# Substitutions in an antibody Fv directed at a CHAT domain-containing protein

The target was a CHAT domain-containing protein from Nostoc sphaeroides.

Target sequence (residues unprefixed): MEGKQKQTDYMSKEYRNFKIALAIAQEIKDRQLEANALASLGSAYSSLEDYPKAIDYQEQSLAIALRVDSSVKTAEILTIYTFYQF

Starting Fv (heavy chain H: and light chain L:, each numbered sequentially): VH: QVQLQESGAEVMKPGASVKISCKATGYTFTKYFMEWVKQRPGHGLEWIGEIYPGDGSTYYNEKFKGKATFTADTSSNTAYMQLSSLTSEDSAVYYCARDLQGFDYWGQGTTLTVSS VL: DIELTQSPATLSVTPGDSVSLSCRASQSIDSYLHWYQQKSHESPRLLIKYASTLASGIPSRFSGSGSGTDFTLSINSVETEDFGMYFCQQMKDYPFTFGGGTKLEIK

Modelled complex:
Amino acid sequence: MEGKQKQTDYMSKEYRNFKIALAIAQEIKDRQLEANALASLGSAYSSLEDYPKAIDYQEQSLAIALRVDSSVKTAEILTIYTFYQF
Amino acid sequence: QVQLQESGAEVMKPGASVKISCKATGYTFTKYFMEWVKQRPGHGLEWIGEIYPGDGSTYYNEKFKGKATFTADTSSNTAYMQLSSLTSEDSAVYYCARDLQGFDYWGQGTTLTVSS
Amino acid sequence: DIELTQSPATLSVTPGDSVSLSCRASQSIDSYLHWYQQKSHESPRLLIKYASTLASGIPSRFSGSGSGTDFTLSINSVETEDFGMYFCQQMKDYPFTFGGGTKLEIK
């Protein structure tokens, strides 16, 4: 727990910044920025091995990306596939 | 129209636990951090920590680890802070505050008195 | 922890005076500094975010400046409702910390 708690403390500030970016993206209705912020949160929680949170954020990102741009859809599909192999 | 309503004043004995509530109205509860702050006369303002109701993640000031525990109920838009093993040092006013780019809305404060 | 030192501890002025309040950080916090006002028996109120951005609903007589370690809150032509406590807060790094406060009181 000591090493994981120290890593979580370091990464918590970055997660905080992604959550702020997500809220801003939602306010200005920038769907691309919103999908990117959600994907970043998903990747960050995957690095912490919190796979329930990681999957939830990546699925939210994918739902938005499917409405916006095919290049984002391709990247997000690969990311989702990776998570489901766990 | 943003409002944070805290639970009422508490008088407790040493060794007890207390749970302070903070009900949020007028905004999307899951989009903002909820912060907890302690204020004692002569000690100014102390940040206790935060919860992000959107995913339940928390961060605690090291000084309050083991003392404070945060939870949030997204069905009632209410955040909670539990303080355990109370001592006279825990006597203070406790605020909840909404945060995204600064603590822009604060609860009215909950006065906790711990007396022997 | 990042320590914030506010000066002066007390500032006595007459309505109409212009004043400046100081906040100094123990290490660089870039511009991650917020200012709050707290009147007697009230909750704190956000005045300035990110050192210099006026918060919503705050009168333009309030302004903030500084970056790094030295920050200033300025009030142009103090009004009677401005008397009370002023706190700075850093949000650069955990744990977030507050300064000890400056009391603005009537002369």
């Amino acid at each position: 727990m000591e090493g994981k708690q120290k890593q979580t403390d370091y990464m918590s500030k970055e997660y905080r910044n992604f959550k702020i970016a997500l809220a801003i993206a939602q306010e200005i209705k920038d769907r691309q920025l919103e999908a990117n912020a959600l994907a970043s949160l998903g990747s960050a929680y995957s690095s912490l091995e919190d796979y329930p949170k990681a999957i939830d954020y990546q699925e939210q990102s994918l739902a938005i990306a499917l409405r916006v741009d095919s290049s984002v859809k391709t990247a997000e599909i690969l990311t989702i596939y990776t998570f489901y192999q766990f | 129209q943003v409002q944070l309503q805290e639970s009422g004043a508490e008088v407790m004995k040493p060794g007890a636990s207390v749970k302070i509530s903070c009900k949020a109205t007028g905004y999307t509860f899951t989009k903002y951090f909820m912060e907890w702050v302690k204020q004692r006369p002569g000690h100014g303002l102390e940040w206790i920590g935060e919860i992000y109701p959107g995913d339940g993640s928390t961060y605690y000031n090291e000084k309050f680890k083991g003392k404070a525990t945060f939870t949030a109920d997204t069905s009632s838009n209410t955040a909670y802070m539990q303080l355990s093993s109370l001592t006279s040092e825990d006597s203070a006013v406790y605020y909840c505050a909404r945060d995204l780019q600064g603590f822009d809305y604060w609860g009215q404060g909950t006065t906790l008195t711990v007396s022997s | 922890d990042i320590e914030l030192t506010q000066s002066p501890a007390t500032l006595s002025v007459t309505p109409g005076d212009s004043v400046s309040l100081s906040c100094r950080a123990s290490q660089s916090i870039d511009s991650y500094l917020h200012w709050y006002q707290q009147k007697s028996h009230e909750s704190p109120r956000l005045l300035i975010k990110y050192a210099s951005t006026l918060a919503s609903g705050i009168p333009s007589r309030f302004s903030g400046s500084g970056s790094g370690t030295d920050f200033t809150l300025s009030i142009n032509s103090v009004e009677t409702e401005d008397f009370g406590m002023y706190f700075c807060q850093q949000m650069k790094d955990y744990p977030f910390t507050f300064g000890g406060g400056t009391k603005l009181e009537i002369k």

All structures and changes in binding described here were computed, and none was measured.

## H:Y52->V, H:S57->G and L:F96->L

Placed in the starting design, which served as the first reference, these substitutions appeared unfavorable to predicted binding. In the reference, H:Y52 and H:S57 of CDR-H2 met K19 through packing and a hydrogen bond, respectively, while L:F96 of CDR-L3 lay against R16. The variant could not be placed reliably, perhaps because smaller side chains left both basic residues poorly supported.

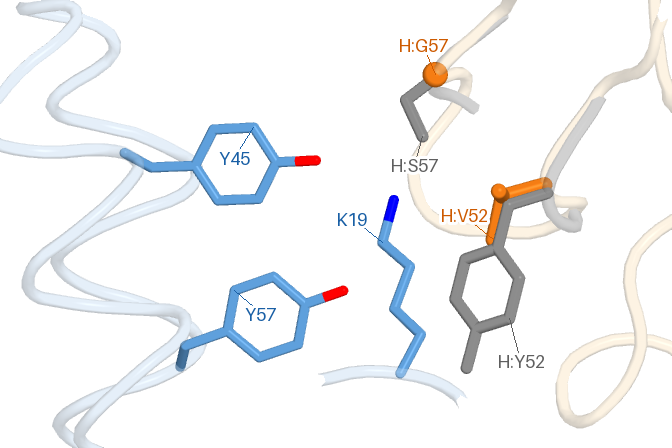
H:S57->G and H:Y52->V overlaid on the reference pose near K19, Y45 and Y57, with old side chains gray, new ones orange and target residues blue. Each close-up shows one of several predicted models, with close polar atoms joined by dashes; a bond that most other predictions lack is treated as absent in the text.

## H:K31->L, H:Y59->F and L:Y94->F

This combination improved predicted binding and became the reference. In CDR-H1, H:K31 had only grazed A23 and Q26, whereas leucine packed against both and against L22, a largely nonpolar patch that plausibly suited it better. H:Q101 also gained contact with I20. However, H:F59 lost the tyrosine's steady contact with D9, and L:F94 only brushed S12 and R16, where tyrosine had packed against these and K13. The individual contributions were not separated.

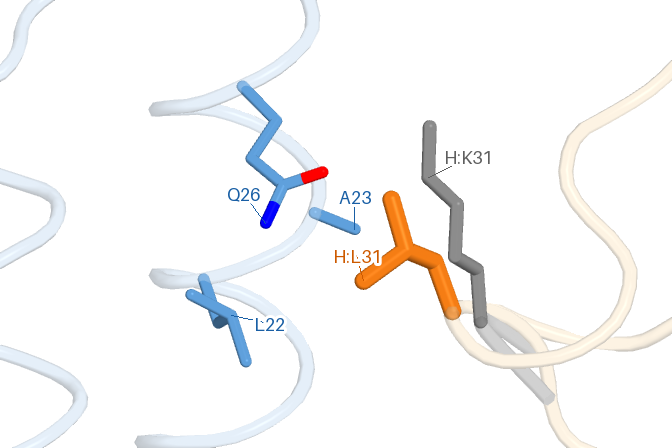
H:K31->L beside L22, A23 and Q26.

## H:L31->Y, H:S57->W and H:D99->E

With these substitutions in place, modelled binding was weaker than for the reference. H:Y31 gave up A23 but hydrogen-bonded to E34, H:W57 exchanged the hydrogen bond to K19 for packing on S12, and H:E99 kept the salt bridge to R16. Although H:Y32 and H:F33 gained contacts, H:L100 and H:Q101 both lost I20, suggesting that the larger residues had shifted CDR-H3.

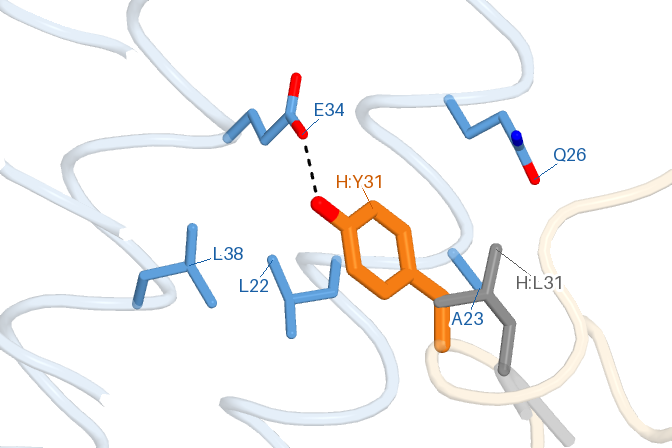
H:L31->Y with L22, A23, Q26, E34 and L38.

## H:Y32->H, H:E50->D and H:D55->S

The predicted outcome of this trial was, in short, much worse, and no dependable complex emerged. H:Y32 had scarcely reached E27, but H:E50 had formed a salt bridge with R16. H:D55 had paired with K19, hydrogen-bonded to Y45 and Y57, and packed against K53 and Y57. Shortening one acid and removing the other may have weakened two anchors at once.

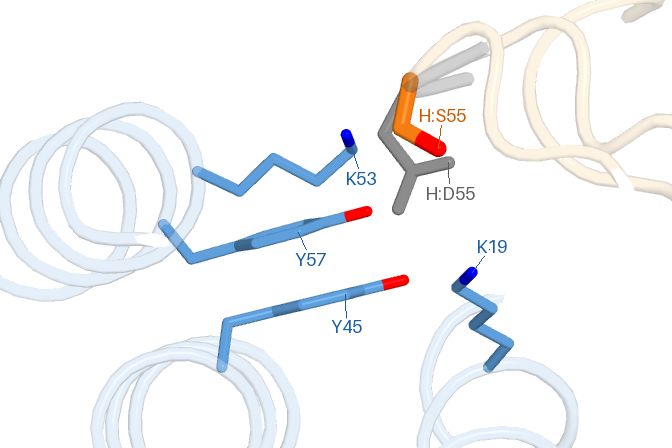
H:D55->S overlaid on the reference pose among K19, Y45, K53 and Y57.

## H:L100->S, L:D93->Q and L:F96->D

These substitutions were predicted to disfavor complex formation strongly, and left the pose uncertain. H:L100 of CDR-H3 had covered I20 and A23, L:D93 had formed a salt bridge with K13, and L:F96 had rested on R16. The loss of two hydrophobic side chains and a charge pair offered a likely explanation.

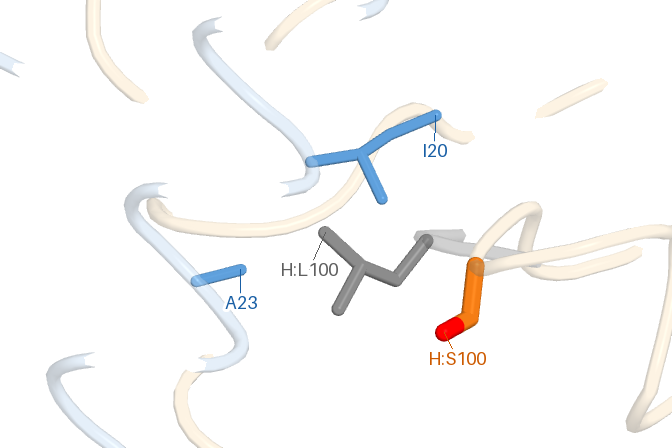
H:L100->S beside I20 and A23.

## H:Y52->P

Introducing H:Y52->P alone sharply decreased predicted affinity, and no convincing pose was found. Tyrosine had presented a broad ring to K19. Proline could not supply that surface, and may also have distorted the loop carrying H:D55 and H:S57.

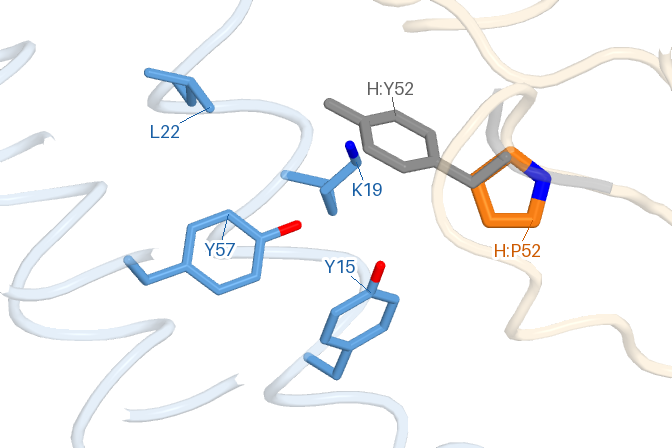
H:Y52->P with Y15, K19, L22 and Y57.

## H:D55->F, H:S57->W and L:M91->D

In the prediction, this set appeared highly unfavorable to binding. L:M91 had made only marginal contact with R16, whereas H:D55 and H:S57 had both been polar partners of K19. The variant had no trustworthy pose, but two bulky aromatics plausibly crowded that site while depriving the lysine of its countercharge.

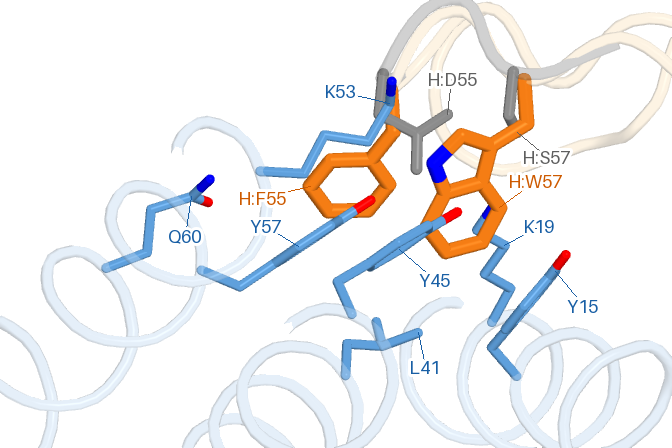
H:D55->F and H:S57->W overlaid on the reference pose near K19, Y45, K53 and Y57.

## H:Y32->H, H:S57->W and L:K92->Q

Together these substitutions greatly impaired predicted binding. H:H32 made no steady contact, and L:Q92 touched K13 as lightly as lysine had. H:W57 again packed on S12 instead of bonding to K19, while H:D55 lost its packing against K53. Disturbance of CDR-H2 was a possible cause, although these modest changes did not fully explain so large a decline.

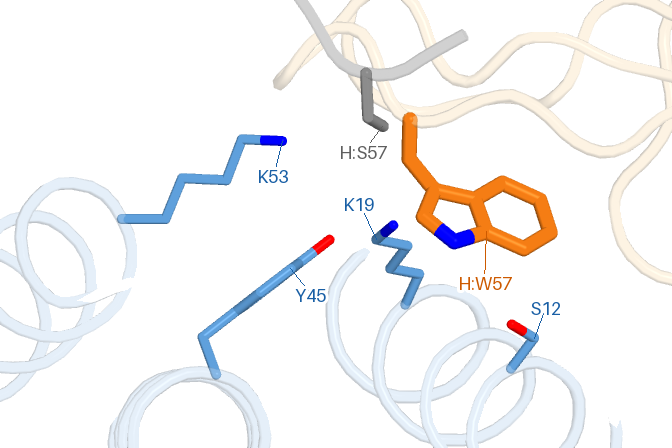
H:S57->W with S12, K19, Y45 and K53.

## H:F33->N, H:D55->E and H:L100->M

With this trio in place, computed binding was far weaker than for the reference, and the pose was unresolved. Asparagine removed the CDR-H1 ring that had lain against R16 and K19, and methionine replaced the branched leucine over I20 and A23. H:E55 preserved the charge, but its extra length may have fitted poorly among K19, Y45 and Y57.

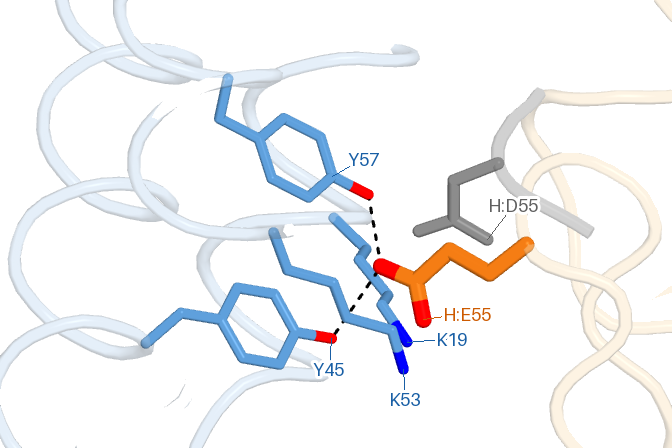
H:D55->E among K19, Y45, K53 and Y57.

## H:E50->L, H:D55->S and L:F96->R

The predicted result here was, put simply, far worse, with no reliable placement. The acids that had paired with R16 and K19 were both gone, and a positive charge replaced the ring beside R16. This basic surface would be expected to oppose such a shift in charge.

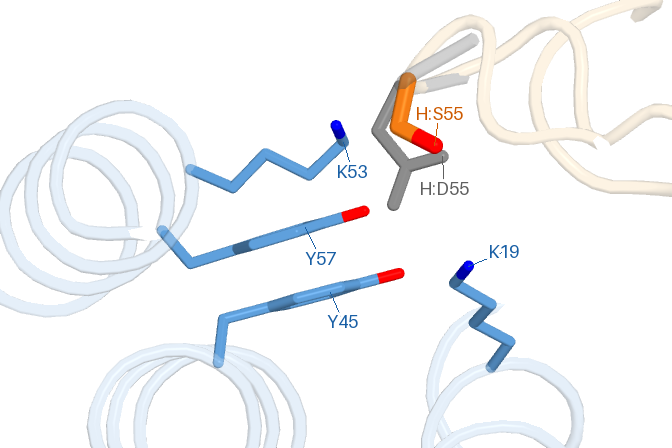
H:D55->S overlaid on the reference pose beside K19, Y45, K53 and Y57.

## H:Y52->Q, H:D55->S and L:F96->I

This combination was predicted to disfavor complex formation severely. It removed the ring and the carboxylate that had held K19, along with the ring against R16. No credible pose remained to inspect, but glutamine and isoleucine presumably substituted poorly for flat aromatic faces.

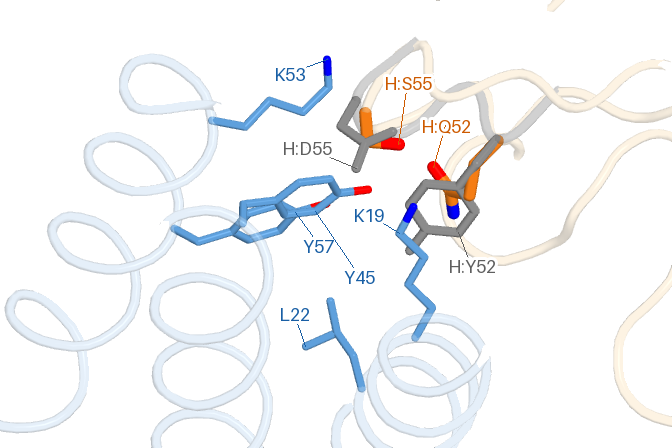
H:D55->S and H:Y52->Q overlaid on the reference pose near K19, L22, Y45, K53 and Y57.

## H:F33->L, H:D99->Y and L:D93->E

Introducing these substitutions greatly decreased predicted affinity. H:L33 and H:Y99 both packed on R16 and I20, but the former no longer reached K19 and the latter gave up the salt bridge to R16. L:E93 lost the salt bridge to K13, and H:L100 and H:Q101 lost I20. New contacts from H:Y32 to A23 and E27 apparently did not compensate.

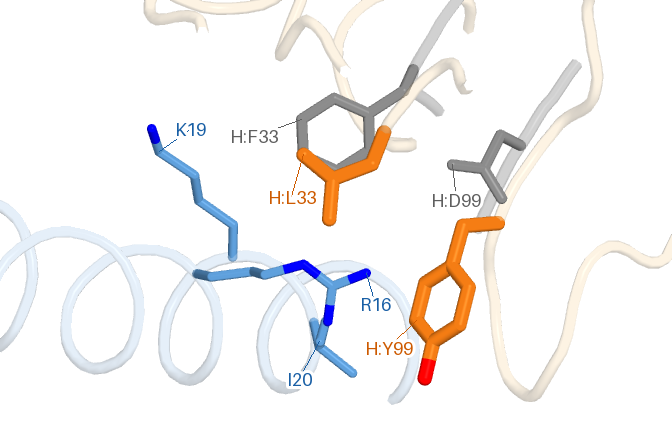
H:F33->L and H:D99->Y with R16, K19 and I20.

## H:L31->N, L:M91->D and L:K92->Y

These substitutions seemed collectively inconsequential for predicted binding, and the reference was retained. H:N31 traded packing on L22, A23 and Q26 for a hydrogen bond to Q26. L:D91 gained a backbone hydrogen bond to K13, which L:Y92, like the lysine before it, only skimmed. A loss and a gain may have cancelled.

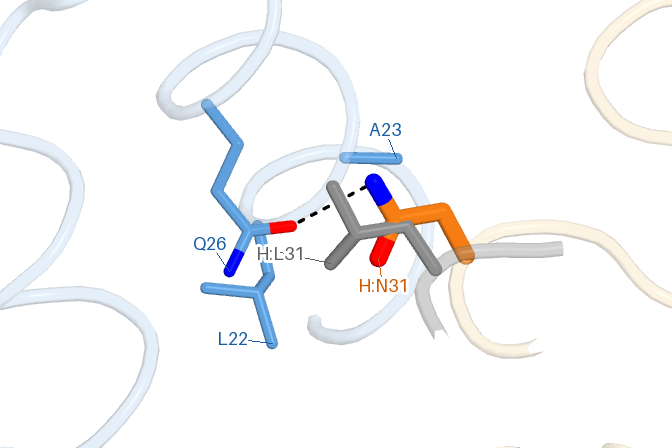
H:L31->N beside L22, A23 and Q26.

## L:M91->D

On its own, L:M91->D improved predicted binding and was carried into the reference. In place of methionine's faint contact with R16 came a backbone hydrogen bond to K13, while L:F94 and L:F96 gained packing on K13 and H:E50 on R16. Aspartate formed no salt bridge, so it may have helped by settling CDR-L3 and adding negative charge near basic residues. This suggested that its two companions in the preceding trial had together offset its benefit.

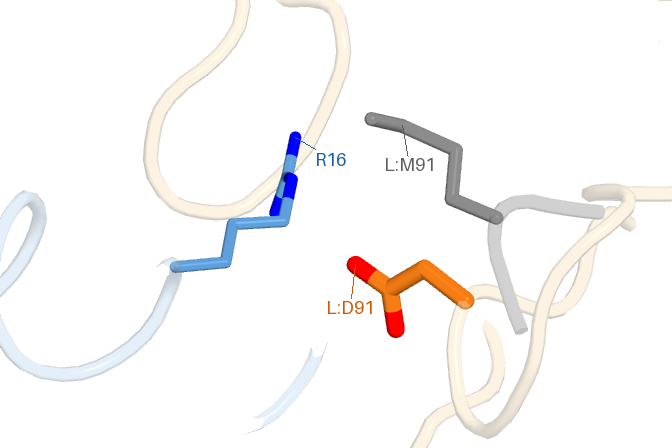
L:M91->D beside R16.

## H:E50->V

With H:E50->V in place, predicted binding was far weaker than for the new reference. Glutamate had both packed against R16 and formed a salt bridge with it, whereas the short, uncharged valine hardly reached it. The other acids around R16 evidently could not make up for this one.

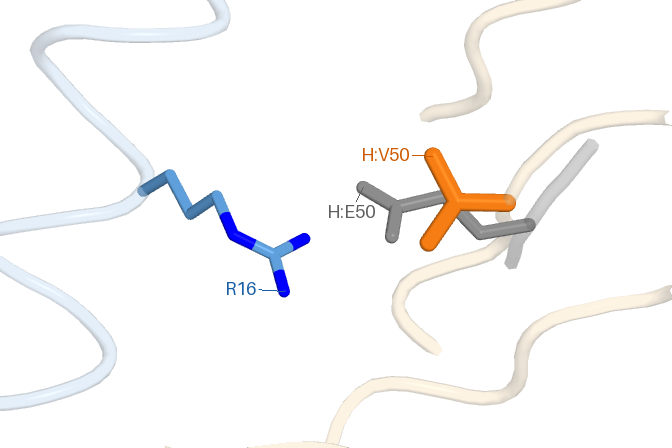
H:E50->V beside R16.

## H:L31->N, H:D55->A and H:Q101->F

The computed outcome was, in brief, much worse, and the variant had no well-defined pose. Alanine could make none of the polar bonds from H:D55 to K19, Y45 and Y57. The packing of H:L31 on its patch and of H:Q101 on I20 was also at stake, so no single cause could be assigned.

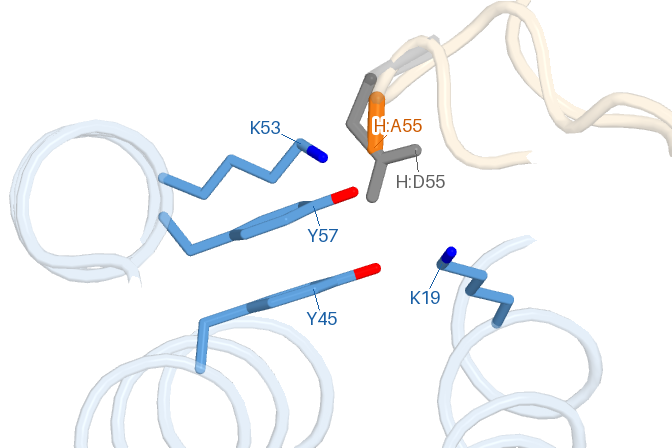
H:D55->A overlaid on the reference pose among K19, Y45, K53 and Y57.

## H:L100->F

H:L100->F was predicted to disfavor complex formation. Leucine had covered I20 and A23, whereas phenylalanine left I20 and lay farther along the helix, on A23, I24 and E27. H:Y32 gained A23, but H:L31 lost it and L:F96 lost K13. Fit against I20 appeared to matter more than a larger hydrophobic surface.

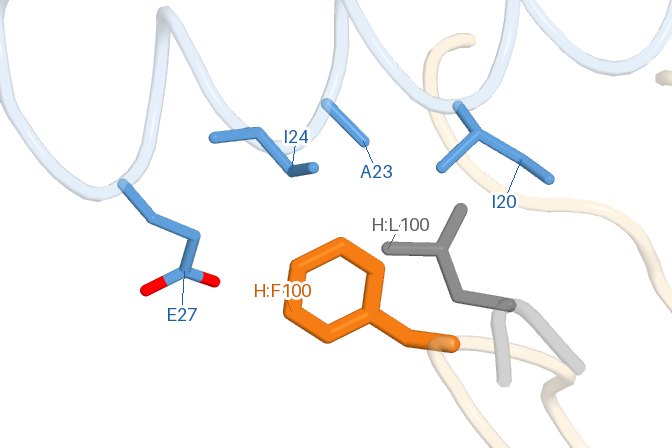
H:L100->F with I20, A23, I24 and E27.

## H:L100->M, L:D93->Y and L:F96->W

Introducing this set substantially decreased predicted affinity. H:M100, like phenylalanine, abandoned I20 for I24, and H:L31 again lost A23. L:Y93 lacked even the aspartate's light contact with K13. L:W96 kept K13 and R16, but L:F94 lost R16, possibly displaced by the larger ring.

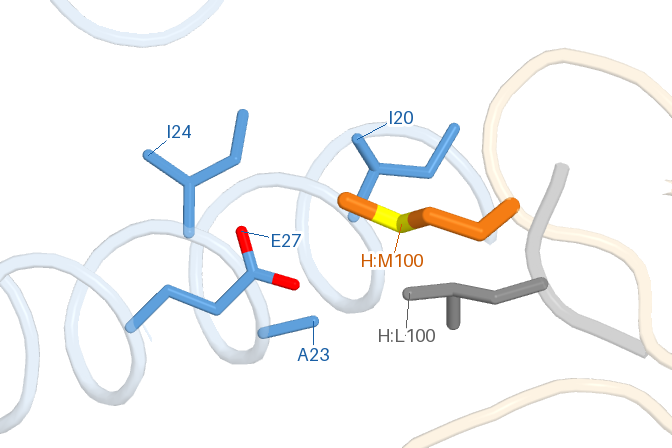
H:L100->M with I20, A23, I24 and E27.

## The final design and the preferences of the target

The best design combined H:K31->L, H:Y59->F, L:Y94->F and L:M91->D. Its predicted binding was far better than that of the starting Fv, and its interface was modelled with moderate confidence.

Final sequence: VH: QVQLQESGAEVMKPGASVKISCKATGYTFTLYFMEWVKQRPGHGLEWIGEIYPGDGSTFYNEKFKGKATFTADTSSNTAYMQLSSLTSEDSAVYYCARDLQGFDYWGQGTTLTVSS VL: DIELTQSPATLSVTPGDSVSLSCRASQSIDSYLHWYQQKSHESPRLLIKYASTLASGIPSRFSGSGSGTDFTLSINSVETEDFGMYFCQQDKDFPFTFGGGTKLEIK

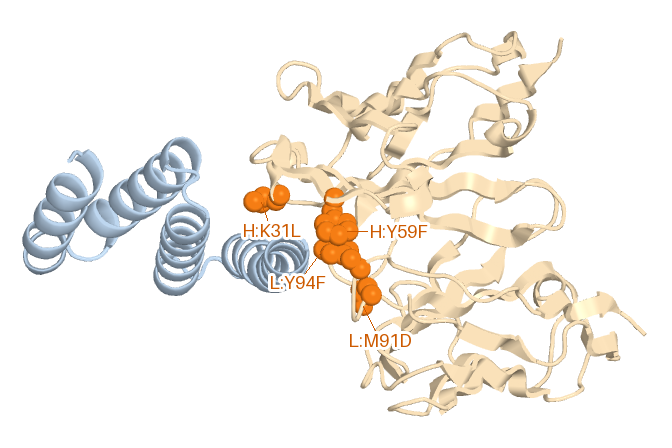
The final complex, with the target pale blue, the binder pale orange and side chains differing from the start as orange spheres.

The predictions favored acids and aromatic rings around the target's basic helical residues. R16 took salt bridges from H:E35, H:E50 and H:D99, and packing from H:F33, L:F94 and L:F96; of these, only H:E50 was tested alone. K19 was held by the rings of H:F33 and H:Y52, the small hydroxyl side chain of H:S57, and H:D55, which also bonded to Y45 and Y57. Every variant replacing H:D55 fared far worse, although always alongside other substitutions. Near K13, aspartate was preferred to methionine at L:91.

The nonpolar stretch favored leucine at H:100, over I20 and A23, and accommodated another at H:31, over L22 and A23. The predictions argued against removing the acids facing R16 and K19, giving up the aromatic rings beside them, placing tryptophan at H:57, or choosing side chains that drew CDR-H3 away from I20.